# Designing a nanobody against a TF-B3 domain-containing protein

The target, a TF-B3 domain-containing protein from Malvaceae: MENSGARNKKIKAEHDDINDPWCIKKKLCQSDISGGLSRLLLGSDCVESHILPFWNDDQIAKIKEGLPVTVLDCNTMTEHEMVFKKWNNGANVLMKNWVNDFVKRRELKLGDEIGLFWDNHCSIFKFAVLDQAAS

The starting binder, a nanobody of 116 residues: QVQLQESGGGLVQPGGSLRLSCAASGDISSINDVGWYRQSPGKQRELVATILGSGFVLHVYSVKGRFTISRENAKNAWYLQMNSLKPEDTGVYYCHAYRRRVPGSWGQGTQVTVSS

Computed backbone of the complex, before any changes:
Amino acid sequence: MENSGARNKKIKAEHDDINDPWCIKKKLCQSDISGGLSRLLLGSDCVESHILPFWNDDQIAKIKEGLPVTVLDCNTMTEHEMVFKKWNNGANVLMKNWVNDFVKRRELKLGDEIGLFWDNHCSIFKFAVLDQAAS
Amino acid sequence: QVQLQESGGGLVQPGGSLRLSCAASGDISSINDVGWYRQSPGKQRELVATILGSGFVLHVYSVKGRFTISRENAKNAWYLQMNSLKPEDTGVYYCHAYRRRVPGSWGQGTQVTVSS
């Protein structure tokens, strides 16, 4: 009797692709919650289609070393300084302060669903917890 | 500086509707986003919905489909239409104006009570 989850997923899908700015919607996995690397793994499709095209040559040049970025937590209206980095294996991450500023501060858990997008007008990332996992 | 004033709160039965208004004055051009937040007794203020300067809307899943945020540029006003209200929607509702690199502005709040 898990039809509630299916109905919620179906409603979400009908709205996501057209008018929803959350290009990254992610249910957090264990590696996002573990404190060792302090990073959030980002999907390459969103990064290439909805983030990188807005960045100038100087910003693009820095993503291998780490590009300083601001992330606004829309739930708490707090700004947090982080780093966007593309690793050698091609993975895209937000790192530096992820565990302290988000996982610990917001008490994020495995399966929580978060949203993230680049707001080019404000020149920041915007973050929200969209749905909390059942404990 | 930006000043915000909420209105439209009140007592309503479960299943009912309310329309909240947020009127802004002052440095309107500095506002990037306007959001609605609510606070129940003993809880932290939580996001309900935000409308970006672009017109795109952010909702948390618990209100998606029941609440609609909108903007009327001619009046420097934002609205939260709340339908199918439930007792758990009870709380003080605040509007917030996000401004990049400067402190945002909160309204004073308007009470919404959903009970029979």
């Amino acid at each position: 009797m898990e039809n509630s989850g299916a109905r919620n997923k179906k409603i979400k899908a009908e709205h996501d692709d057209i008018n929803d700015p959350w290009c990254i919607k992610k249910k957090l996995c264990q590696s996002d919650i573990s404190g060792g690397l302090s990073r959030l793994l980002l999907g390459s499709d969103c990064v290439e289609s909805h983030i990188l095209p807005f960045w100038n040559d100087d910003q693009i040049a820095k993503i291998k070393e780490g590009l300083p970025v601001t992330v606004l937590d829309c739930n708490t209206m707090t700004e947090h300084e982080m780093v966007f980095k593309k690793w050698n294996n091609g993975a895209n991450v937000l790192m530096k302060n992820w565990v302290n500023d988000f996982v610990k501060r917001r008490e994020l858990k495995l399966g929580d669903e978060i949203g993230l997008f680049w707001d080019n007008h404000c020149s920041i990332f915007k973050f929200a917890v969209l749905d909390q996992a059942a404990s | 500086q930006v000043q915000l004033q909420e209105s439209g709160g009140g007592l309503v039965q479960p299943g009912g509707s309310l329309r909240l208004s947020c009127a802004a004055s002052g440095d309107i051009s500095s506002i990037n986003d306007v959001g609605w937040y609510r606070q129940s007794p003993g809880k932290q203020r939580e996001l309900v919905a935000t409308i970006l300067g672009s017109g795109f809307v952010l909702h948390v899943y618990s209100v998606k489909g029941r609440f609609t945020i909108s903007r009327e540029n001619a009046k420097n006003a934002w609205y939260l239409q709340m339908n199918s209200l439930k007792p758990e929607d009870t709380g003080v509702y605040y509007c917030h104006a996000y401004r990049r690199r400067v402190p945002g502005s909160w309204g004073q709040g308007t009470q919404v009570t959903v009970s029979s």

The site spans several target strands, which carry Glu79, Phe117, Ile124 and Lys126, and loops around Trp22, Cys74 and Cys122. The nanobody meets it with all three CDR loops and part of its framework. Residues are numbered sequentially along each chain, not by an antibody scheme.

All structures and binding effects here are predictions, and none comes from an experiment. Each step alters the binder and is compared with the baseline, the best design up to that point.

## CDR1 and CDR3 against the strands

Step 1. What happens with D33L in CDR1 and R100F in CDR3?

Result: Predicted affinity falls. Binder Asp33 forms a salt bridge with target Lys126, while Arg100 forms one with target Glu79 and hydrogen-bonds to the backbone of Cys122. The replacements offer only packing: Leu33 on target Leu72 and Cys74, and Phe100 on Glu79 and Ile124. The binder shifts, and its Tyr37 loses a hydrogen bond to the target's Cys74 backbone. The new contacts apparently cannot make up for the lost charge pairs.

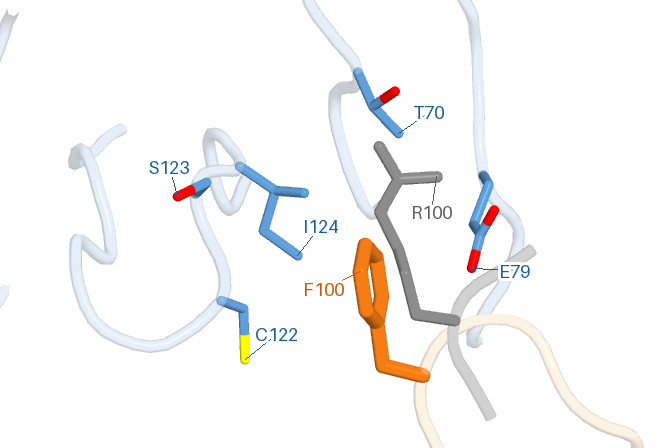
R100F near target Glu79, Cys122 and Ile124, with the old side chain in gray, the new one in orange and target residues in blue. Throughout, dashed lines are the polar contacts of just the one model drawn; only those that persist from model to model count as bonds in the text.

Step 2. How does the design respond to D33R together with H96S in CDR3?

Result: The pair is expected to hurt badly, and no reliable complex is predicted. Arginine puts a positive charge where Asp33 pairs with the target's positive Lys126. Serine shortens a side chain that rests on target Met77. Either could be responsible.

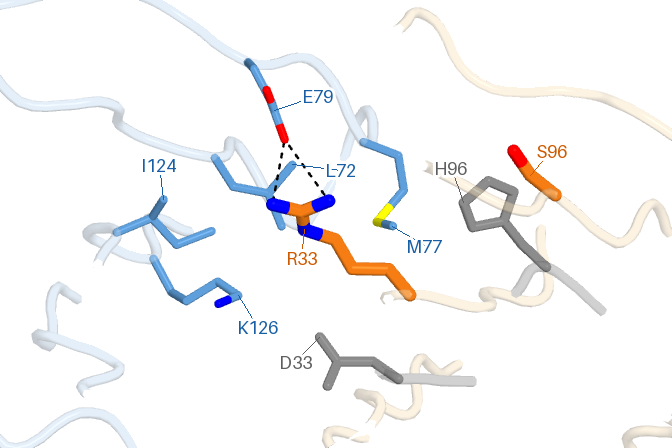
D33R and H96S, with target Leu72, Met77, Glu79 and Lys126.

## CDR2 and the surface around Trp22

Step 3. What does L58K do in CDR2?

Result: Predicted affinity falls steeply, and the binder has no dependable placement. Leu58 lies against target Pro21, Trp22 and Phe117, a largely nonpolar patch. Burying a lysine's charge there is probably costly.

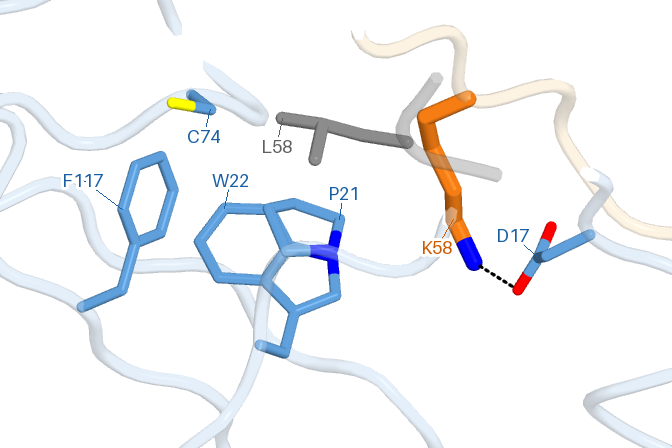
L58K beside target Pro21, Trp22 and Phe117.

Step 4. What follows from L52F in CDR2 with P103R in CDR3?

Result: Predicted affinity rises, and this design becomes the baseline. Leu52 touches only target Phe117, whereas the broader ring of Phe52 also reaches Trp22, Cys74 and Lys126. Binder Leu47 gains contact with target Asn75, while Leu58 lets go of Pro21 and Phe117. Position 103 has no lasting target contact as either proline or arginine. Fuller packing at 52 is the likelier explanation, though the two changes are not separated.

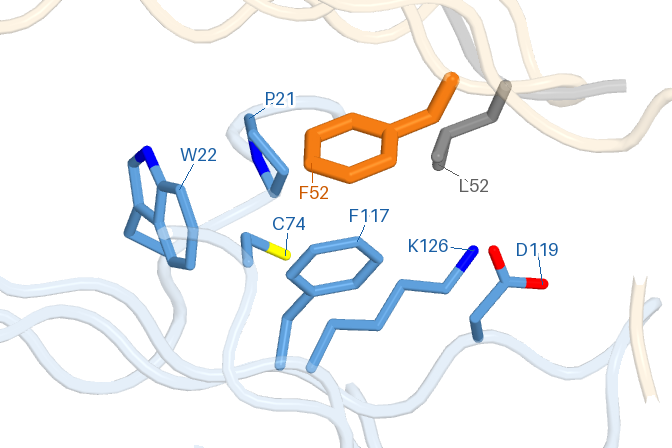
L52F among target Trp22, Cys74, Phe117 and Lys126.

Step 5. How do G55D and L58V, both in CDR2, affect the design?

Result: Together they are expected to hurt. Gly55 has no stable target contact, and Asp55 only grazes target Asn19. Val58 keeps leucine's contact with target Trp22 and adds Pro21, but binder Tyr61 loses its packing on target Leu130 and Asp131. That loss may matter, as may replacing a flexible glycine in the loop.

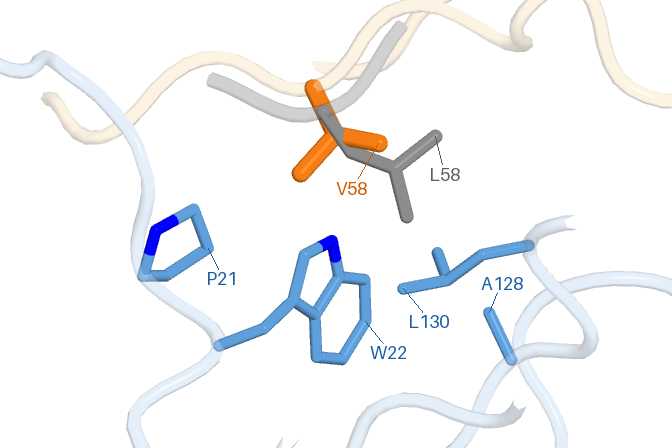
L58V with target Pro21, Trp22, Ala128 and Leu130.

## Around Glu79 and Lys126

Step 6. What comes of S54D in CDR2 with R100W?

Result: There is a large fall in predicted affinity, with no trustworthy pose. Ser54 has no regular contact to lose, although aspartate adds a charge to the loop. Tryptophan is bulky and cannot reproduce Arg100's salt bridge to target Glu79, which makes it a plausible, unproven cause.

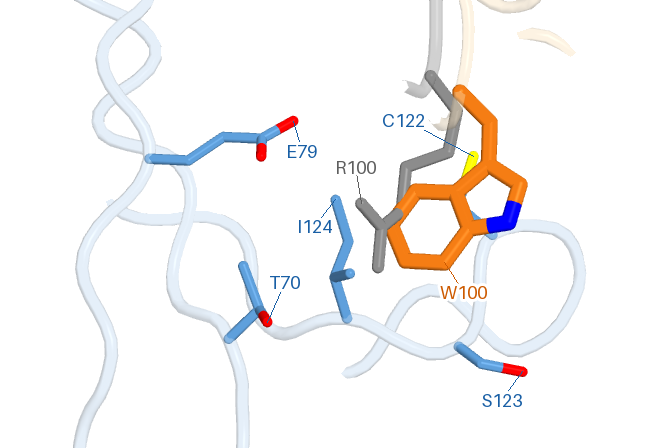
R100W near target Glu79, Cys122 and Ile124.

Step 7. What if CDR1 takes both N32Y and D33S?

Result: These changes are expected to hurt greatly, and the binding geometry becomes uncertain. Asn32 sits against target Cys122, where a tyrosine ring may not fit. Serine removes the charge with which Asp33 holds target Lys126, and the two effects cannot be told apart.

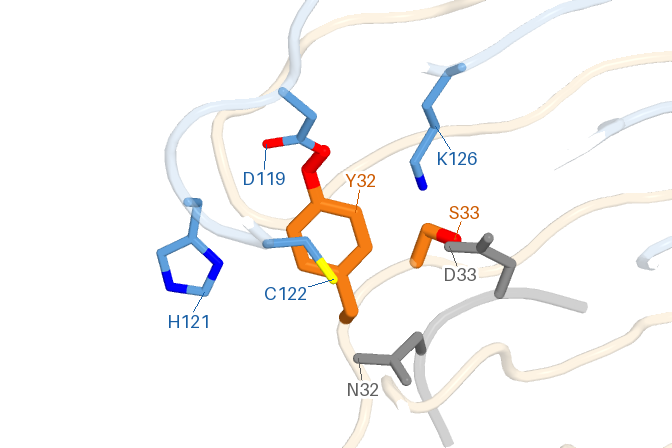
N32Y and D33S with target Asp119, Cys122 and Lys126.

Step 8. What does D33E do alone?

Result: Predicted affinity falls sharply, and no convincing complex emerges. Glutamate keeps the negative charge and adds just one methylene group. Asp33 lies near both the target's attractive Lys126 and its repulsive Asp119, so the exact position of the charge probably matters.

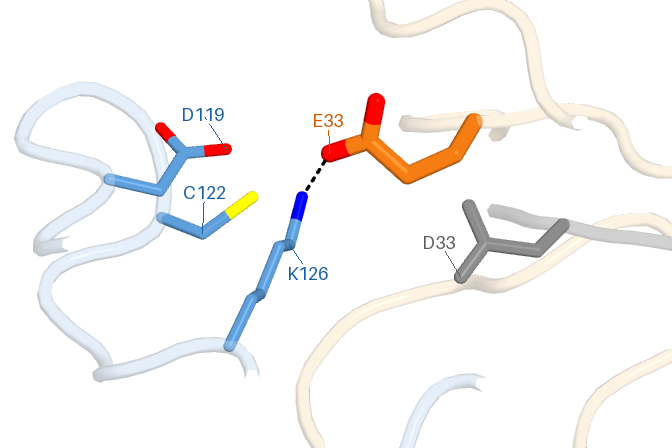
D33E near target Asp119, Cys122 and Lys126.

Step 9. How does the baseline fare with F52L and R100Y?

Result: Predicted affinity falls a long way. Leu52 still touches target Trp22, Cys74 and Phe117, but not Lys126. Tyr100 rests on target Cys122 and Ile124 without arginine's salt bridge or backbone hydrogen bond. The binder moves, and its Phe56, Leu58 and Tyr61 each lose a contact. Both changes remove interactions, so both may contribute.

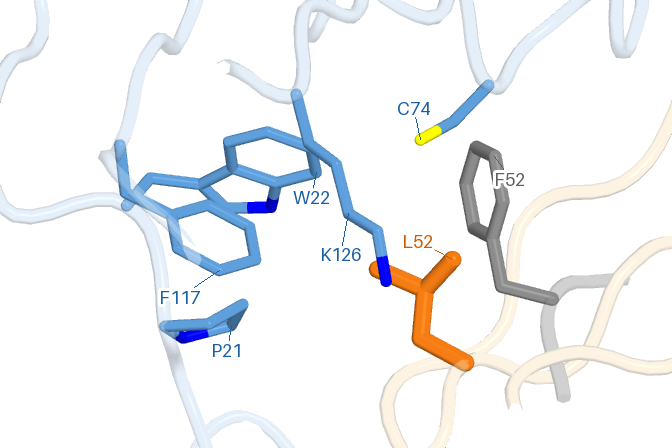
F52L among target Trp22, Cys74, Phe117 and Lys126.

Step 10. What is the effect of Y98T in CDR3?

Result: This single change is expected to hurt severely, leaving no reliable pose. Tyr98 lays its ring against target Leu72, Met77 and Ile124, and hydrogen-bonds to Glu79. Threonine also has a hydroxyl, but is probably too short to do either job.

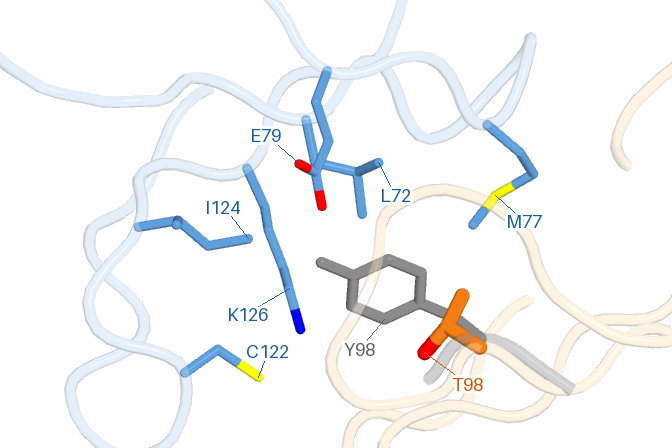
Y98T laid onto the earlier design's pose, with target Leu72, Met77, Glu79 and Ile124.

Step 11. What happens when D33E is paired with G55Q?

Result: A large fall in affinity is predicted. Glu33 does keep the salt bridge to target Lys126, still close to Asp119, and Gln55 brushes target Ile18 and Asn19. However, the binder shifts, separating Phe52 from target Trp22, Leu47 from Asn75 and Tyr61 from Asp131. Read alongside step 8, this suggests that the longer side chain makes its salt bridge at the expense of the surrounding fit.

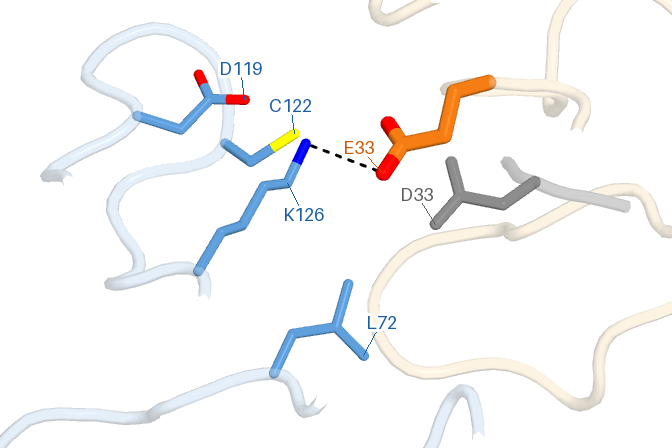
D33E with target Leu72, Asp119, Cys122 and Lys126.

## The CDR3 loop and its neighbours

Step 12. What does V102L do in CDR3?

Result: Predicted affinity rises, and Leu102 joins the baseline. Neither valine nor leucine holds a steady contact with the target, though nearby Arg100 gains packing on target Cys122. The change may influence the loop's shape, but the contacts do not establish a cause.

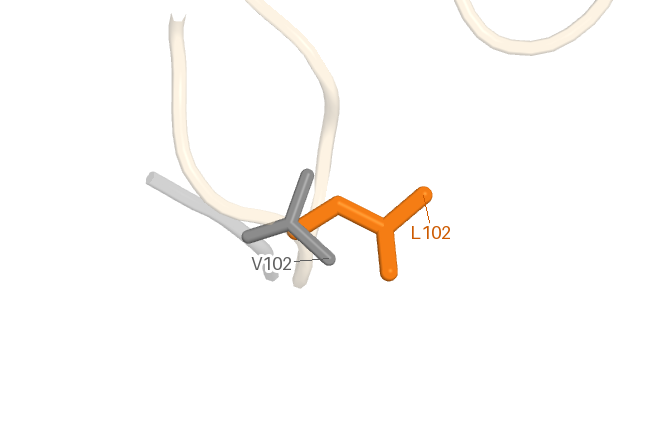
V102L, with no target residue close enough to be drawn.

Step 13. What follows from combining L58V with H96N?

Result: Predicted affinity stays about level, so the baseline is kept. Leu58 by now touches target Trp22 and Leu130, and valine retains only Trp22. Asn96 rests on target Met77 as histidine does, and binder Trp106 gains contact there too. Both positions seem to tolerate these smaller residues, unless opposing effects cancel.

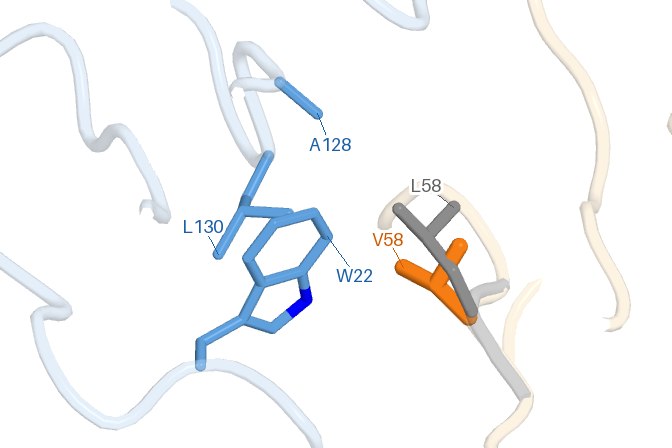
L58V near target Trp22, Ala128 and Leu130.

## CDR2 along the loop at Asn19

Step 14. How does F56Y affect the design?

Result: The added hydroxyl is expected to hurt. Both rings lie against target Asn19 and Pro21, and tyrosine gains no hydrogen bond. Elsewhere, binder Arg100 loses its packing on target Cys122. The local contacts do not explain the fall, although an unpaired hydroxyl could carry a cost.

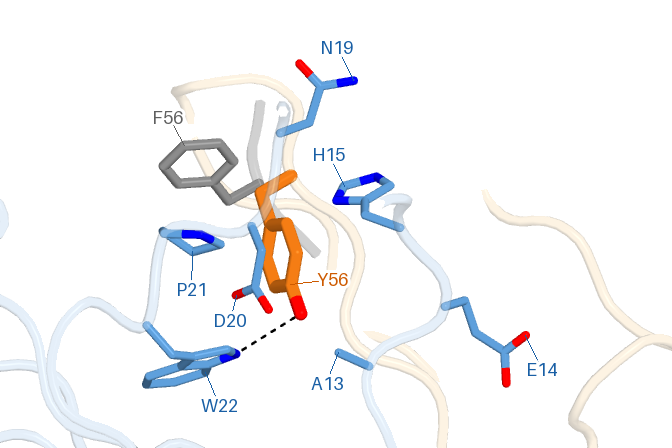
F56Y beside target Asn19, Asp20, Pro21 and Trp22.

Step 15. What comes of the adjacent changes V57L and L58S?

Result: The pair is expected to help and becomes the baseline. Val57 simply rests against target Asn19, whereas Leu57 forms a backbone-to-backbone hydrogen bond with it. Ser58 gives up target Leu130 but stays against Trp22 and adds a hydrogen bond to it. Binder Tyr37 loses contact with target Met77. The two new bonds plausibly outweigh the lost packing, though neither change can be credited alone.

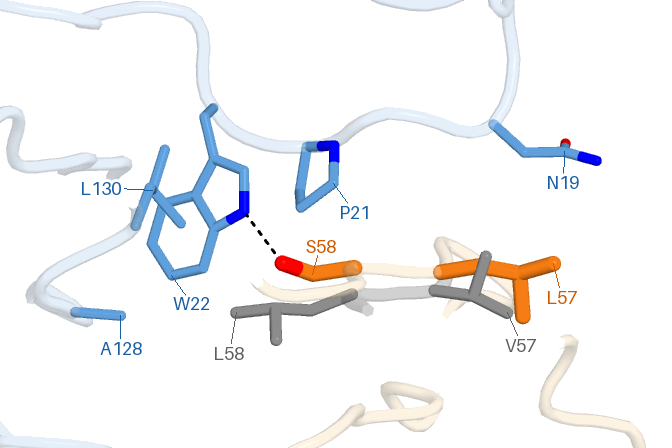
V57L and L58S with target Asn19, Pro21, Trp22 and Leu130.

## What this target wants from a binder

The best design carries L52F, V57L, L58S, V102L and P103R. Its predicted affinity is far above that of the start, and its interface is modelled with confidence.

Its sequence: QVQLQESGGGLVQPGGSLRLSCAASGDISSINDVGWYRQSPGKQRELVATIFGSGFLSHVYSVKGRFTISRENAKNAWYLQMNSLKPEDTGVYYCHAYRRRLRGSWGQGTQVTVSS

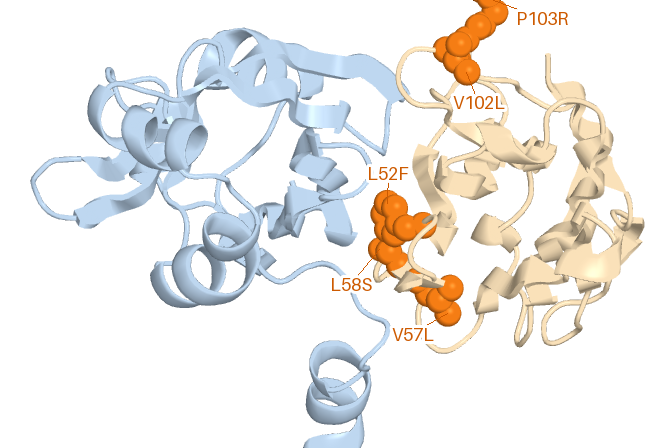
The whole final complex, with the target in pale blue, the binder in pale orange and side chains that differ from the start as orange spheres.

The predictions favor keeping three binder residues on the target's strands: a short, acidic Asp33 against Lys126, a positive Arg100 against Glu79, and Tyr98 across Leu72, Met77 and Ile124. The evidence for Arg100 is less direct, since it is only ever replaced alongside another change. In the framework, Tyr37 hydrogen-bonds to the target's Cys74 backbone and Tyr61 to Glu113 and the Leu130 backbone, though neither is tested.

In CDR2, the predictions favor phenylalanine at 52, spanning target Trp22 and Phe117, and at 56, against Pro21. They also favor Leu57 paired with a small, neutral Ser58, which form hydrogen bonds to target Asn19 and Trp22. Leu102 is expected to help without a steady contact, while the contribution of Arg103 remains unknown.

The clearest changes to avoid, each predicted to hurt alone, are glutamate at 33, lysine at 58, threonine at 98 and tyrosine at 56. Every design that trades Arg100 for an aromatic ring or replaces Gly55 also has lower predicted affinity, though always with a second change present.